An arginine on a helix of the target, an EscE/YscE/SsaE family type III secretion needle protein co-chaperone from Candidatus Competibacteraceae, lies where the three binding loops of a nanobody (VHH) meet. All structures and binding effects described here are computed, and none has been measured.

Target sequence: MTSPQTAHCFPLEDELQADGQGVLRRLLLEDLSQQAAQIKRVLDGGVAPAEFERVYNLHNAINAAATVVEKVWQRFHPA

Starting nanobody: QVQLVESGGGLVQSGDSLRLSCTASGRTSSLIAIGWYRQAPGKRRELVADIFSGGLTIYADSVKGRFTISRDNTKDTVYLQMNSLKPEDTAVYYCNAADKSTRRFYWGKGTQVTVSS

A model of the two together, with the target as the first chain:
């Protein structure tokens, strides 16, 4: 079993640590916000029952990712 | 250039509510996020709540369940509804906006919120 570079290197985490002004934070959160809005529009337009849970979970996962971005950024740049 | 004007601050009692408003004016067409930060005496400025153009909202743990951020797109105005206020919420509250096209942040001058016990 090898340690893939992705498993030991989290380039986004390093970029968030370097992001002292919060520019990357807000750009990432805006991108995630737009993706969540697009998925919400798909949900509101109706999906087959077999697809609903998967699309709904994707929407929740995007929102959870946004929370993680914020928490990680705050950990590196405490008030 | 973008100007942010906060309003709605004041002196209230513990348990009271306040509604802060932030109105953006100027070249606002490319603003993507407007948020609230606060600075208590002797502390650094901290995020309170953020709202993004897609509707995503972010809250500090200390205000979750008590504060609600919302946006009125017809007036370029963002609101912070602050319920169940505590003395710990005493701070100067600042509005901040991000501009996608210039990659700049804009700060308001702040509004004082004081919560007495």
């Amino acid at each position: 079993m090898t340690s893939p570079q992705t498993a030991h290197c989290f380039p986004l985490e390093d970029e968030l640590q370097a992001d002292g002004q919060g520019v990357l934070r807000r750009l990432l959160l805006e991108d995630l916000s737009q993706q969540a809005a697009q998925i919400k529009r798909v949900l509101d337009g109706g999906v087959a029952p077999a697809e609903f849970e998967r699309v709904y979970n994707l929407h929740n996962a995007i929102n959870a990712a946004a929370t993680v971005v914020e928490k990680v950024w705050q950990r590196f740049h405490p008030a | 250039q973008v100007q942010l004007v906060e309003s709605g601050g004041g002196l209230v009692q513990s348990g009271d509510s306040l509604r802060l408003s932030c109105t953006a004016s100027g070249r606002t067409s490319s603003l993507i996020a407007i948020g609230w930060y606060r600075q208590a005496p002797g502390k650094r400025r901290e995020l309170v709540a953020d709202i993004f153009s897609g509707g995503l909202t972010i809250y500090a743990d200390s205000v979750k369940g008590r504060f609600t951020i919302s946006r009125d797109n017809t007036k370029d105005t963002v609101y912070l509804q602050m319920n169940s206020l505590k003395p710990e919420d005493t701070a100067v509250y600042y509005c901040n906006a991000a501009d996608k096209s210039t990659r700049r942040f804009y700060w308001g001058k702040g509004t004082q919120v004081t919560v007495s016990s």

Numbering is sequential along each chain and follows no antibody scheme. The arginine, target Arg26, meets binder Ala33 of CDR1, Asp50 and Phe52 of CDR2, and Asn96 and Ala98 of CDR3. Further along the helix, target Glu30, Ser33 and Gln34 form hydrogen bonds with the binder stretch from Ser53 to Leu56. Each round applies one or more swaps to the current lead, the best design so far, and is judged against it.

## Round 1: K100R

The CDR3 swap K100R leaves the modelled interaction about the same. Binder Lys100 has no steady contact with the target, and arginine only grazes target Leu27 and Glu30. Exchanging one positive side chain for another at the rim appears to matter little, and Lys100 stays.

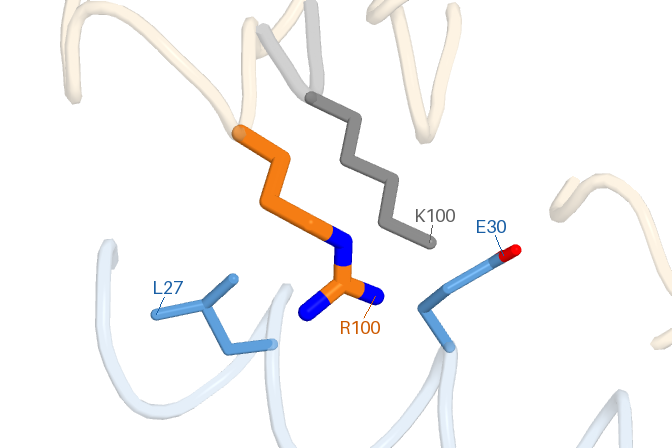
K100R beside target Leu27 and Glu30, with the old side chain in gray, the new one in orange and target residues in blue. Here and below, any dashes link polar atoms that lie close in one sampled model; the text counts only contacts that most of the models share.

## Round 2: F52T

F52T, in CDR2, gives a poorer predicted binder. The ring of binder Phe52 rests against target Arg26, Leu29 and Glu30, whereas the threonine variant cannot be placed reliably. A small polar side chain probably cannot cover this stretch of helix, and the swap is dropped.

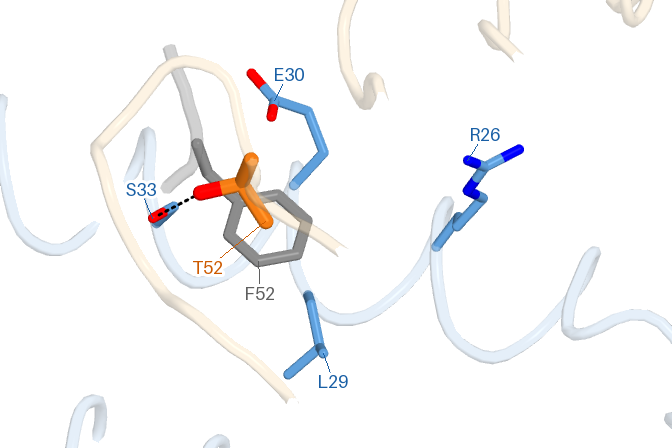
F52T with target Arg26, Leu29, Glu30 and Ser33.

## Round 3: I32L+F105D

With I32L+F105D, the modelled interaction gets weaker. In CDR1, Leu32 lies against target Glu30 just as isoleucine does. In CDR3, Phe105 covers target Gln21 and Val23, but aspartate merely brushes Gln21. Lost packing and a charge near nonpolar Val23 are plausible causes, although neither swap is tested alone. Neither is kept.

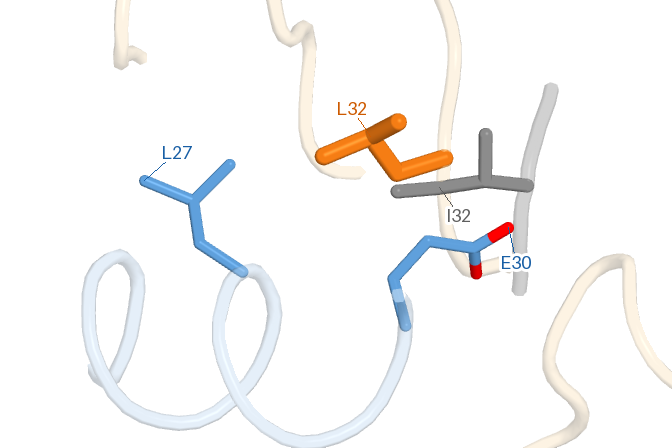
I32L near target Leu27 and Glu30.

## Round 4: D50W+L56W

The CDR2 pair D50W+L56W makes a far poorer predicted binder and is discarded. In the current lead, Asp50 forms salt bridges with target Arg25 and Arg26, while Leu56 sits against target Leu29 and Ser33. The variant has no dependable binding arrangement. Lost charge pairing, crowding by the large indole rings, or both could be responsible.

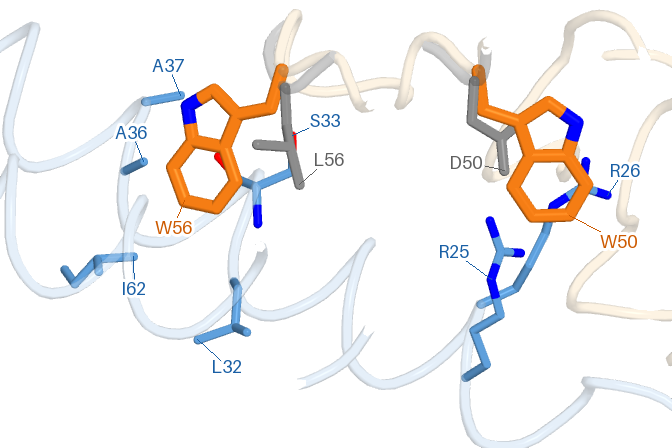
D50W+L56W laid onto the earlier design's pose, among target residues including Arg25, Arg26, Ser33 and Ala37.

## Round 5: D50S

Under D50S alone, the modelled interaction becomes much weaker. Serine cannot form the salt bridges that binder Asp50 makes with target Arg25 and Arg26, and the position of the nanobody becomes uncertain. Because serine is small, the missing charge is a likelier explanation than crowding. Asp50 remains.

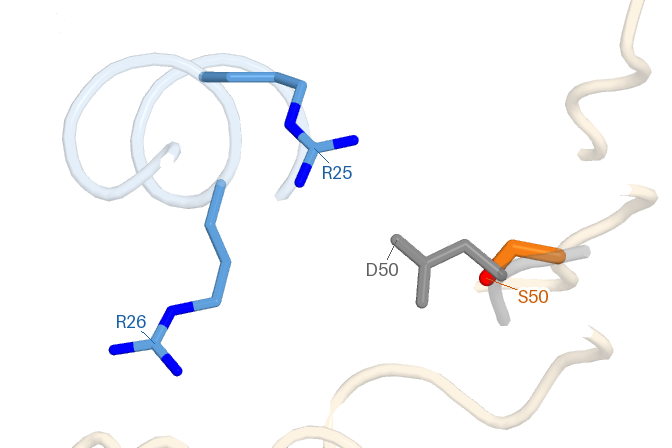
D50S with target Arg25 and Arg26.

## Round 6: D50K

D50K yields a much poorer predicted binder. A positive lysine replaces the carboxylate paired with target Arg25 and Arg26, and no trustworthy complex emerges. Repulsion may contribute, but the serine result suggests that losing the acid is damaging enough. The starting design is still the current lead.

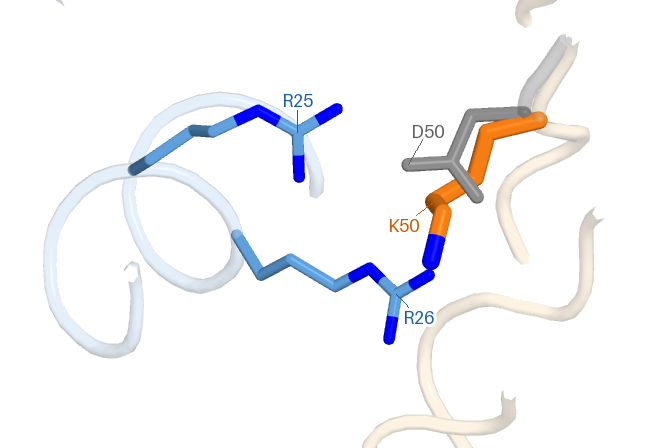
D50K superimposed on the earlier design's pose, next to target Arg25 and Arg26.

## Round 7: A98L

The modelled interaction gets stronger with A98L, in CDR3. Binder Ala98 reaches only target Arg26, while leucine keeps that contact and extends to target Val23 and Leu27. The larger aliphatic side chain probably buries nonpolar surface that a methyl group leaves open. This variant becomes the current lead.

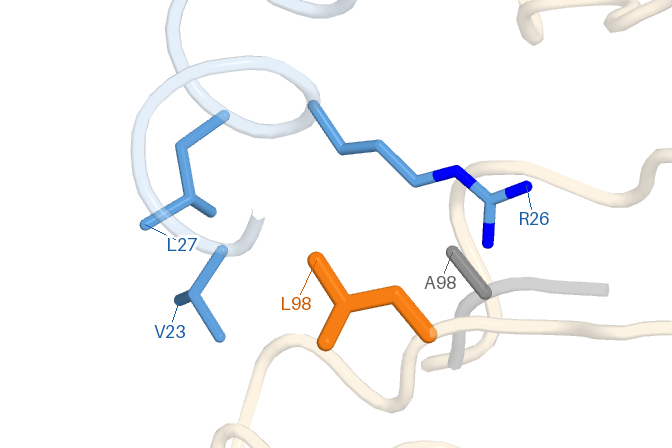
A98L with target Val23, Arg26 and Leu27.

## Round 8: R104T

R104T makes no appreciable difference to predicted binding. Neither arginine nor threonine at this CDR3 position holds a steady contact with the target, which fits the indifference to size and charge. The current lead keeps Arg104.

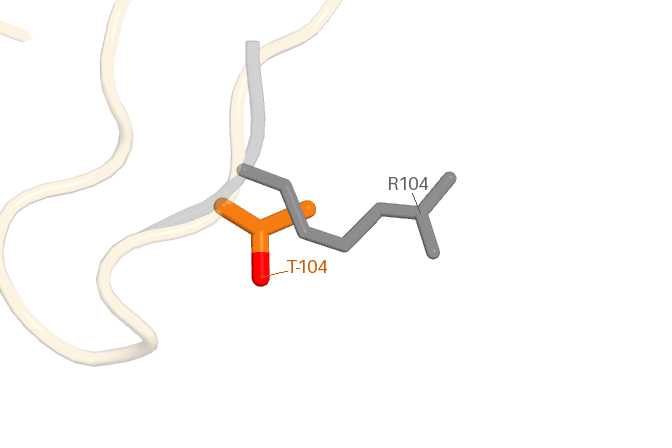
R104T, with no target residue near enough to be drawn.

## Round 9: R104T+F105Q

The R104T+F105Q variant is a better predicted binder. Thr104 again makes no lasting contact. In the current lead, Phe105 lies against target Gln21, Gly22, Val23 and Arg26; glutamine retains the Val23 packing and hydrogen bonds to Arg26 and the backbone of Gln21. Elsewhere, binder framework residue Glu46 meets target Ala79, and binder Asn96 gains a backbone hydrogen bond with Arg26.

Since R104T alone is neutral, the gain most likely comes from F105Q, whose uncharged amide can engage polar groups as a phenyl ring cannot. Both swaps are carried forward.

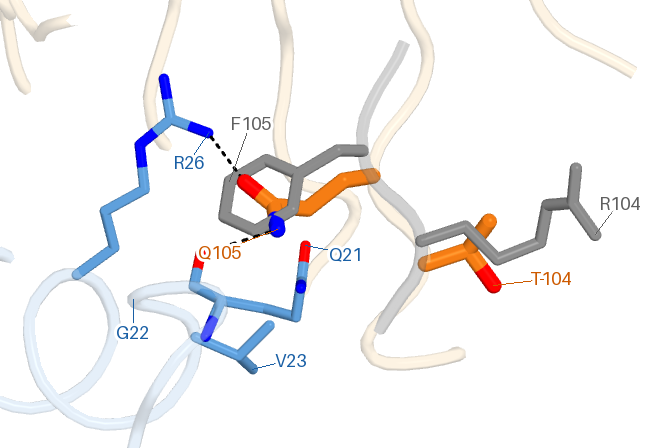
R104T+F105Q with target Gln21, Gly22, Val23 and Arg26.

## Round 10: K100R

On the new lead, K100R leaves the modelled interaction essentially unchanged. Binder Lys100 now skims target Leu27, and arginine adds only glancing contact with target Glu30 and Asp31. No salt bridge forms despite these nearby acids, and the swap is not adopted.

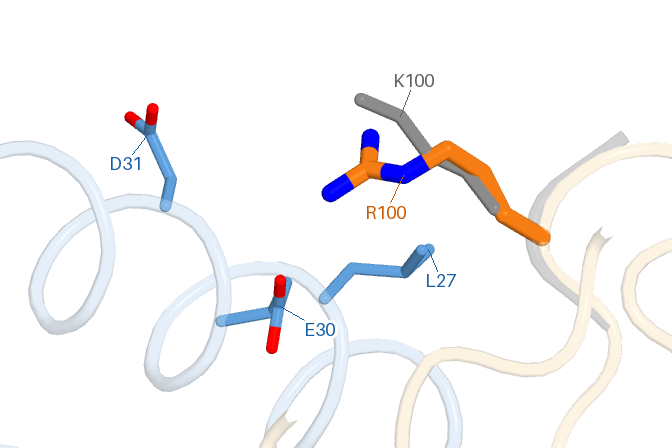
K100R near target Leu27, Glu30 and Asp31.

## Round 11: I58M

I58M, in CDR2, produces neither a better nor a poorer predicted binder. Binder Ile58 leans on target Glu70, and the longer methionine also reaches target Leu29 and Ala66. The wider contact brings no evident benefit, perhaps because ordering a flexible side chain has its own cost. The current lead is unchanged.

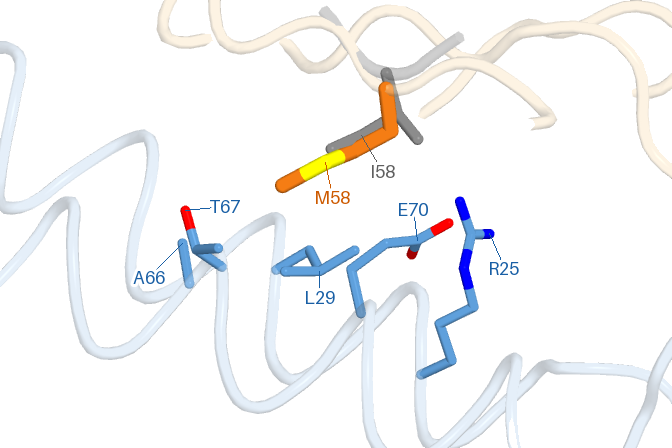
I58M among target Arg25, Leu29, Ala66, Thr67 and Glu70.

## Round 12: R103S

Predicted binding holds roughly level with R103S. Arg103 of CDR3 rests on target Leu27, whereas serine scarcely reaches target Val23 and Leu27. The arginine's packing therefore seems to contribute little, although without an improvement the swap is set aside.

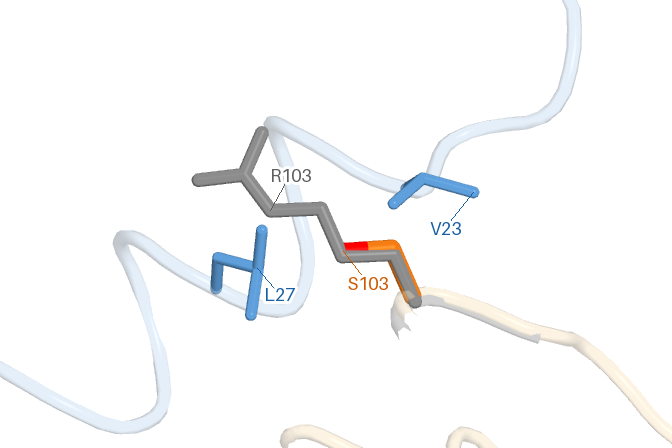
R103S beside target Val23 and Leu27.

## Round 13: F52P

F52P makes the modelled interaction far weaker. Of the target residues under binder Phe52, proline keeps Leu29 but gives up Arg26 and Glu30. Other binder contacts change too: Gly55 loses its backbone hydrogen bond to target Ser33, Leu56 leaves Leu29, and Ala33 trades packing against Arg26 for a backbone hydrogen bond. Besides removing the aromatic surface, proline may distort CDR2 through its constrained backbone. Phe52 is retained.

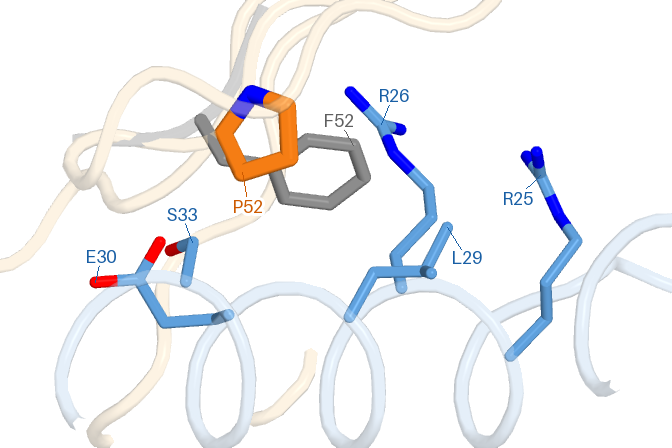
F52P with target Arg25, Arg26, Leu29, Glu30 and Ser33.

## Round 14: I58N

A better predicted binder results from I58N. Asparagine lies against target Glu70, as isoleucine does. Elsewhere, binder Arg103 gains contact with target Val23, and binder Gln105 shifts its hydrogen bond from the backbone of target Gln21 to the side chain. Target Arg26 loses its salt bridge with binder Asp50 and its backbone hydrogen bond with binder Asn96.

A polar amide may suit the neighbourhood of a glutamate, but these mixed changes do not clearly explain the gain. Asn58 joins the current lead.

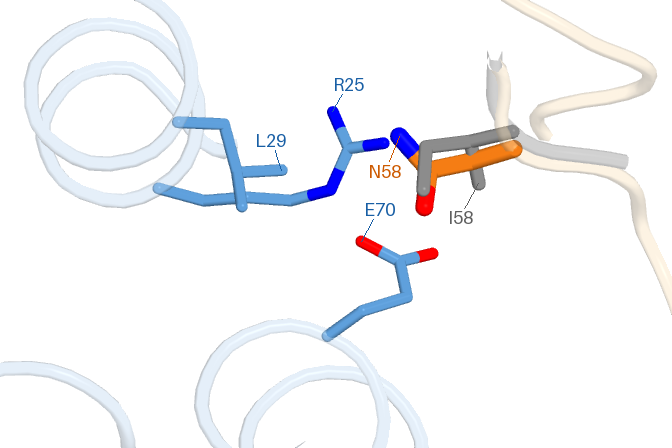
I58N near target Arg25, Leu29 and Glu70.

## Round 15: I32L+N96W

I32L+N96W is a far poorer predicted binder. In the current lead, Ile32 contacts target Leu27 and Glu30, and Asn96 hydrogen bonds to target Arg26; the variant cannot be positioned with any certainty. Leu32 keeps its Glu30 contact in round 3, which casts suspicion on the bulky tryptophan, but the two effects are not separated. Both swaps are dropped.

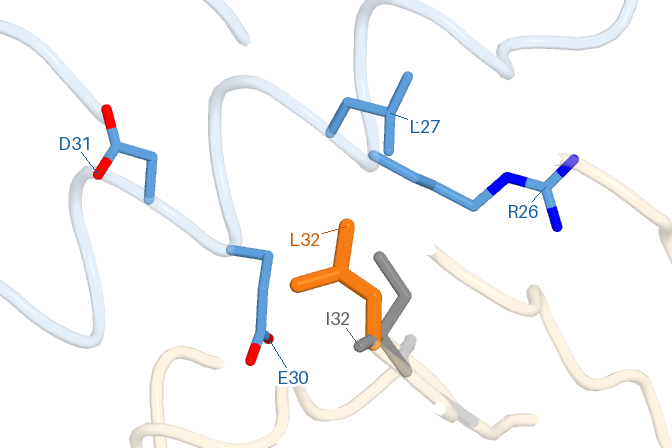
I32L laid onto the earlier design's pose, with target Arg26, Leu27, Glu30 and Asp31.

## Round 16: D50Q+N58G

After D50Q+N58G, the modelled interaction is much weaker. Binder Gln50 touches target Arg26 and replaces the salt bridge to target Arg25 with a hydrogen bond. Gly58 loses the contact with target Glu70, and binder Glu46 parts from target Ala79. The result agrees with a need for negative charge at position 50, though the glycine may share responsibility. The current lead stands.

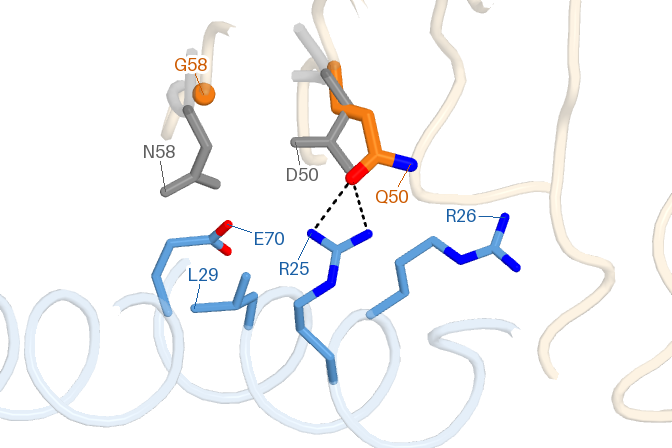
D50Q+N58G with target Arg25, Arg26, Leu29 and Glu70.

## The final design and the target's preferences

The best design overall is that of round 14, carrying I58N+A98L+R104T+F105Q. It is a far better predicted binder than the starting nanobody, and its interface is modelled with confidence.

Final nanobody: QVQLVESGGGLVQSGDSLRLSCTASGRTSSLIAIGWYRQAPGKRRELVADIFSGGLTNYADSVKGRFTISRDNTKDTVYLQMNSLKPEDTAVYYCNALDKSTRTQYWGKGTQVTVSS

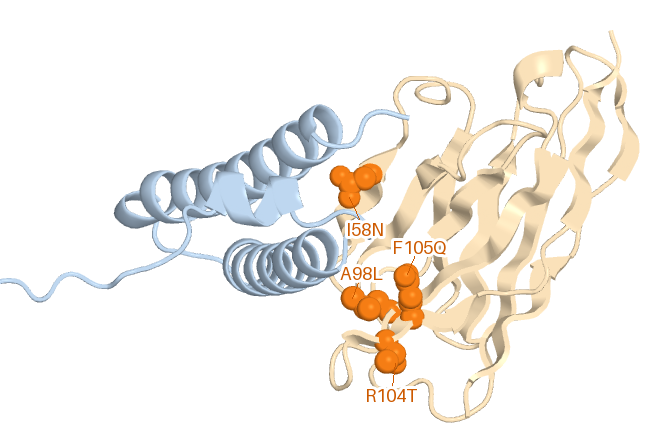
The whole final complex, with the target in pale blue, the binder in pale orange and side chains that differ from the start as orange spheres.

In CDR2, the predictions favor an acid at binder position 50, paired with target Arg25, and a broad aromatic side chain at 52, lying across target Arg26, Leu29 and Glu30. Every variant that replaces Asp50 or Phe52 is a poorer predicted binder. Binder residues 53 to 56 supply hydrogen bonds to target Glu30, Ser33 and Gln34, largely through the backbone, so the shape of this loop is probably worth preserving.

Around that core, the predictions favor a larger aliphatic residue, leucine, at binder position 98 against target Val23 and Leu27. Neutral amides suit the polar surroundings: binder Gln105 beside target Gln21 and Arg26, Asn58 beside target Glu70, and the original Asn96 at Arg26. The swaps tried alone at binder positions 100, 103 and 104 make little difference.

The predictions argue most clearly against removing or reversing the charge at binder position 50 and against threonine or proline at 52. On the less certain evidence of paired swaps, they also discourage tryptophan at 56 or 96, glycine at 58 and aspartate at 105.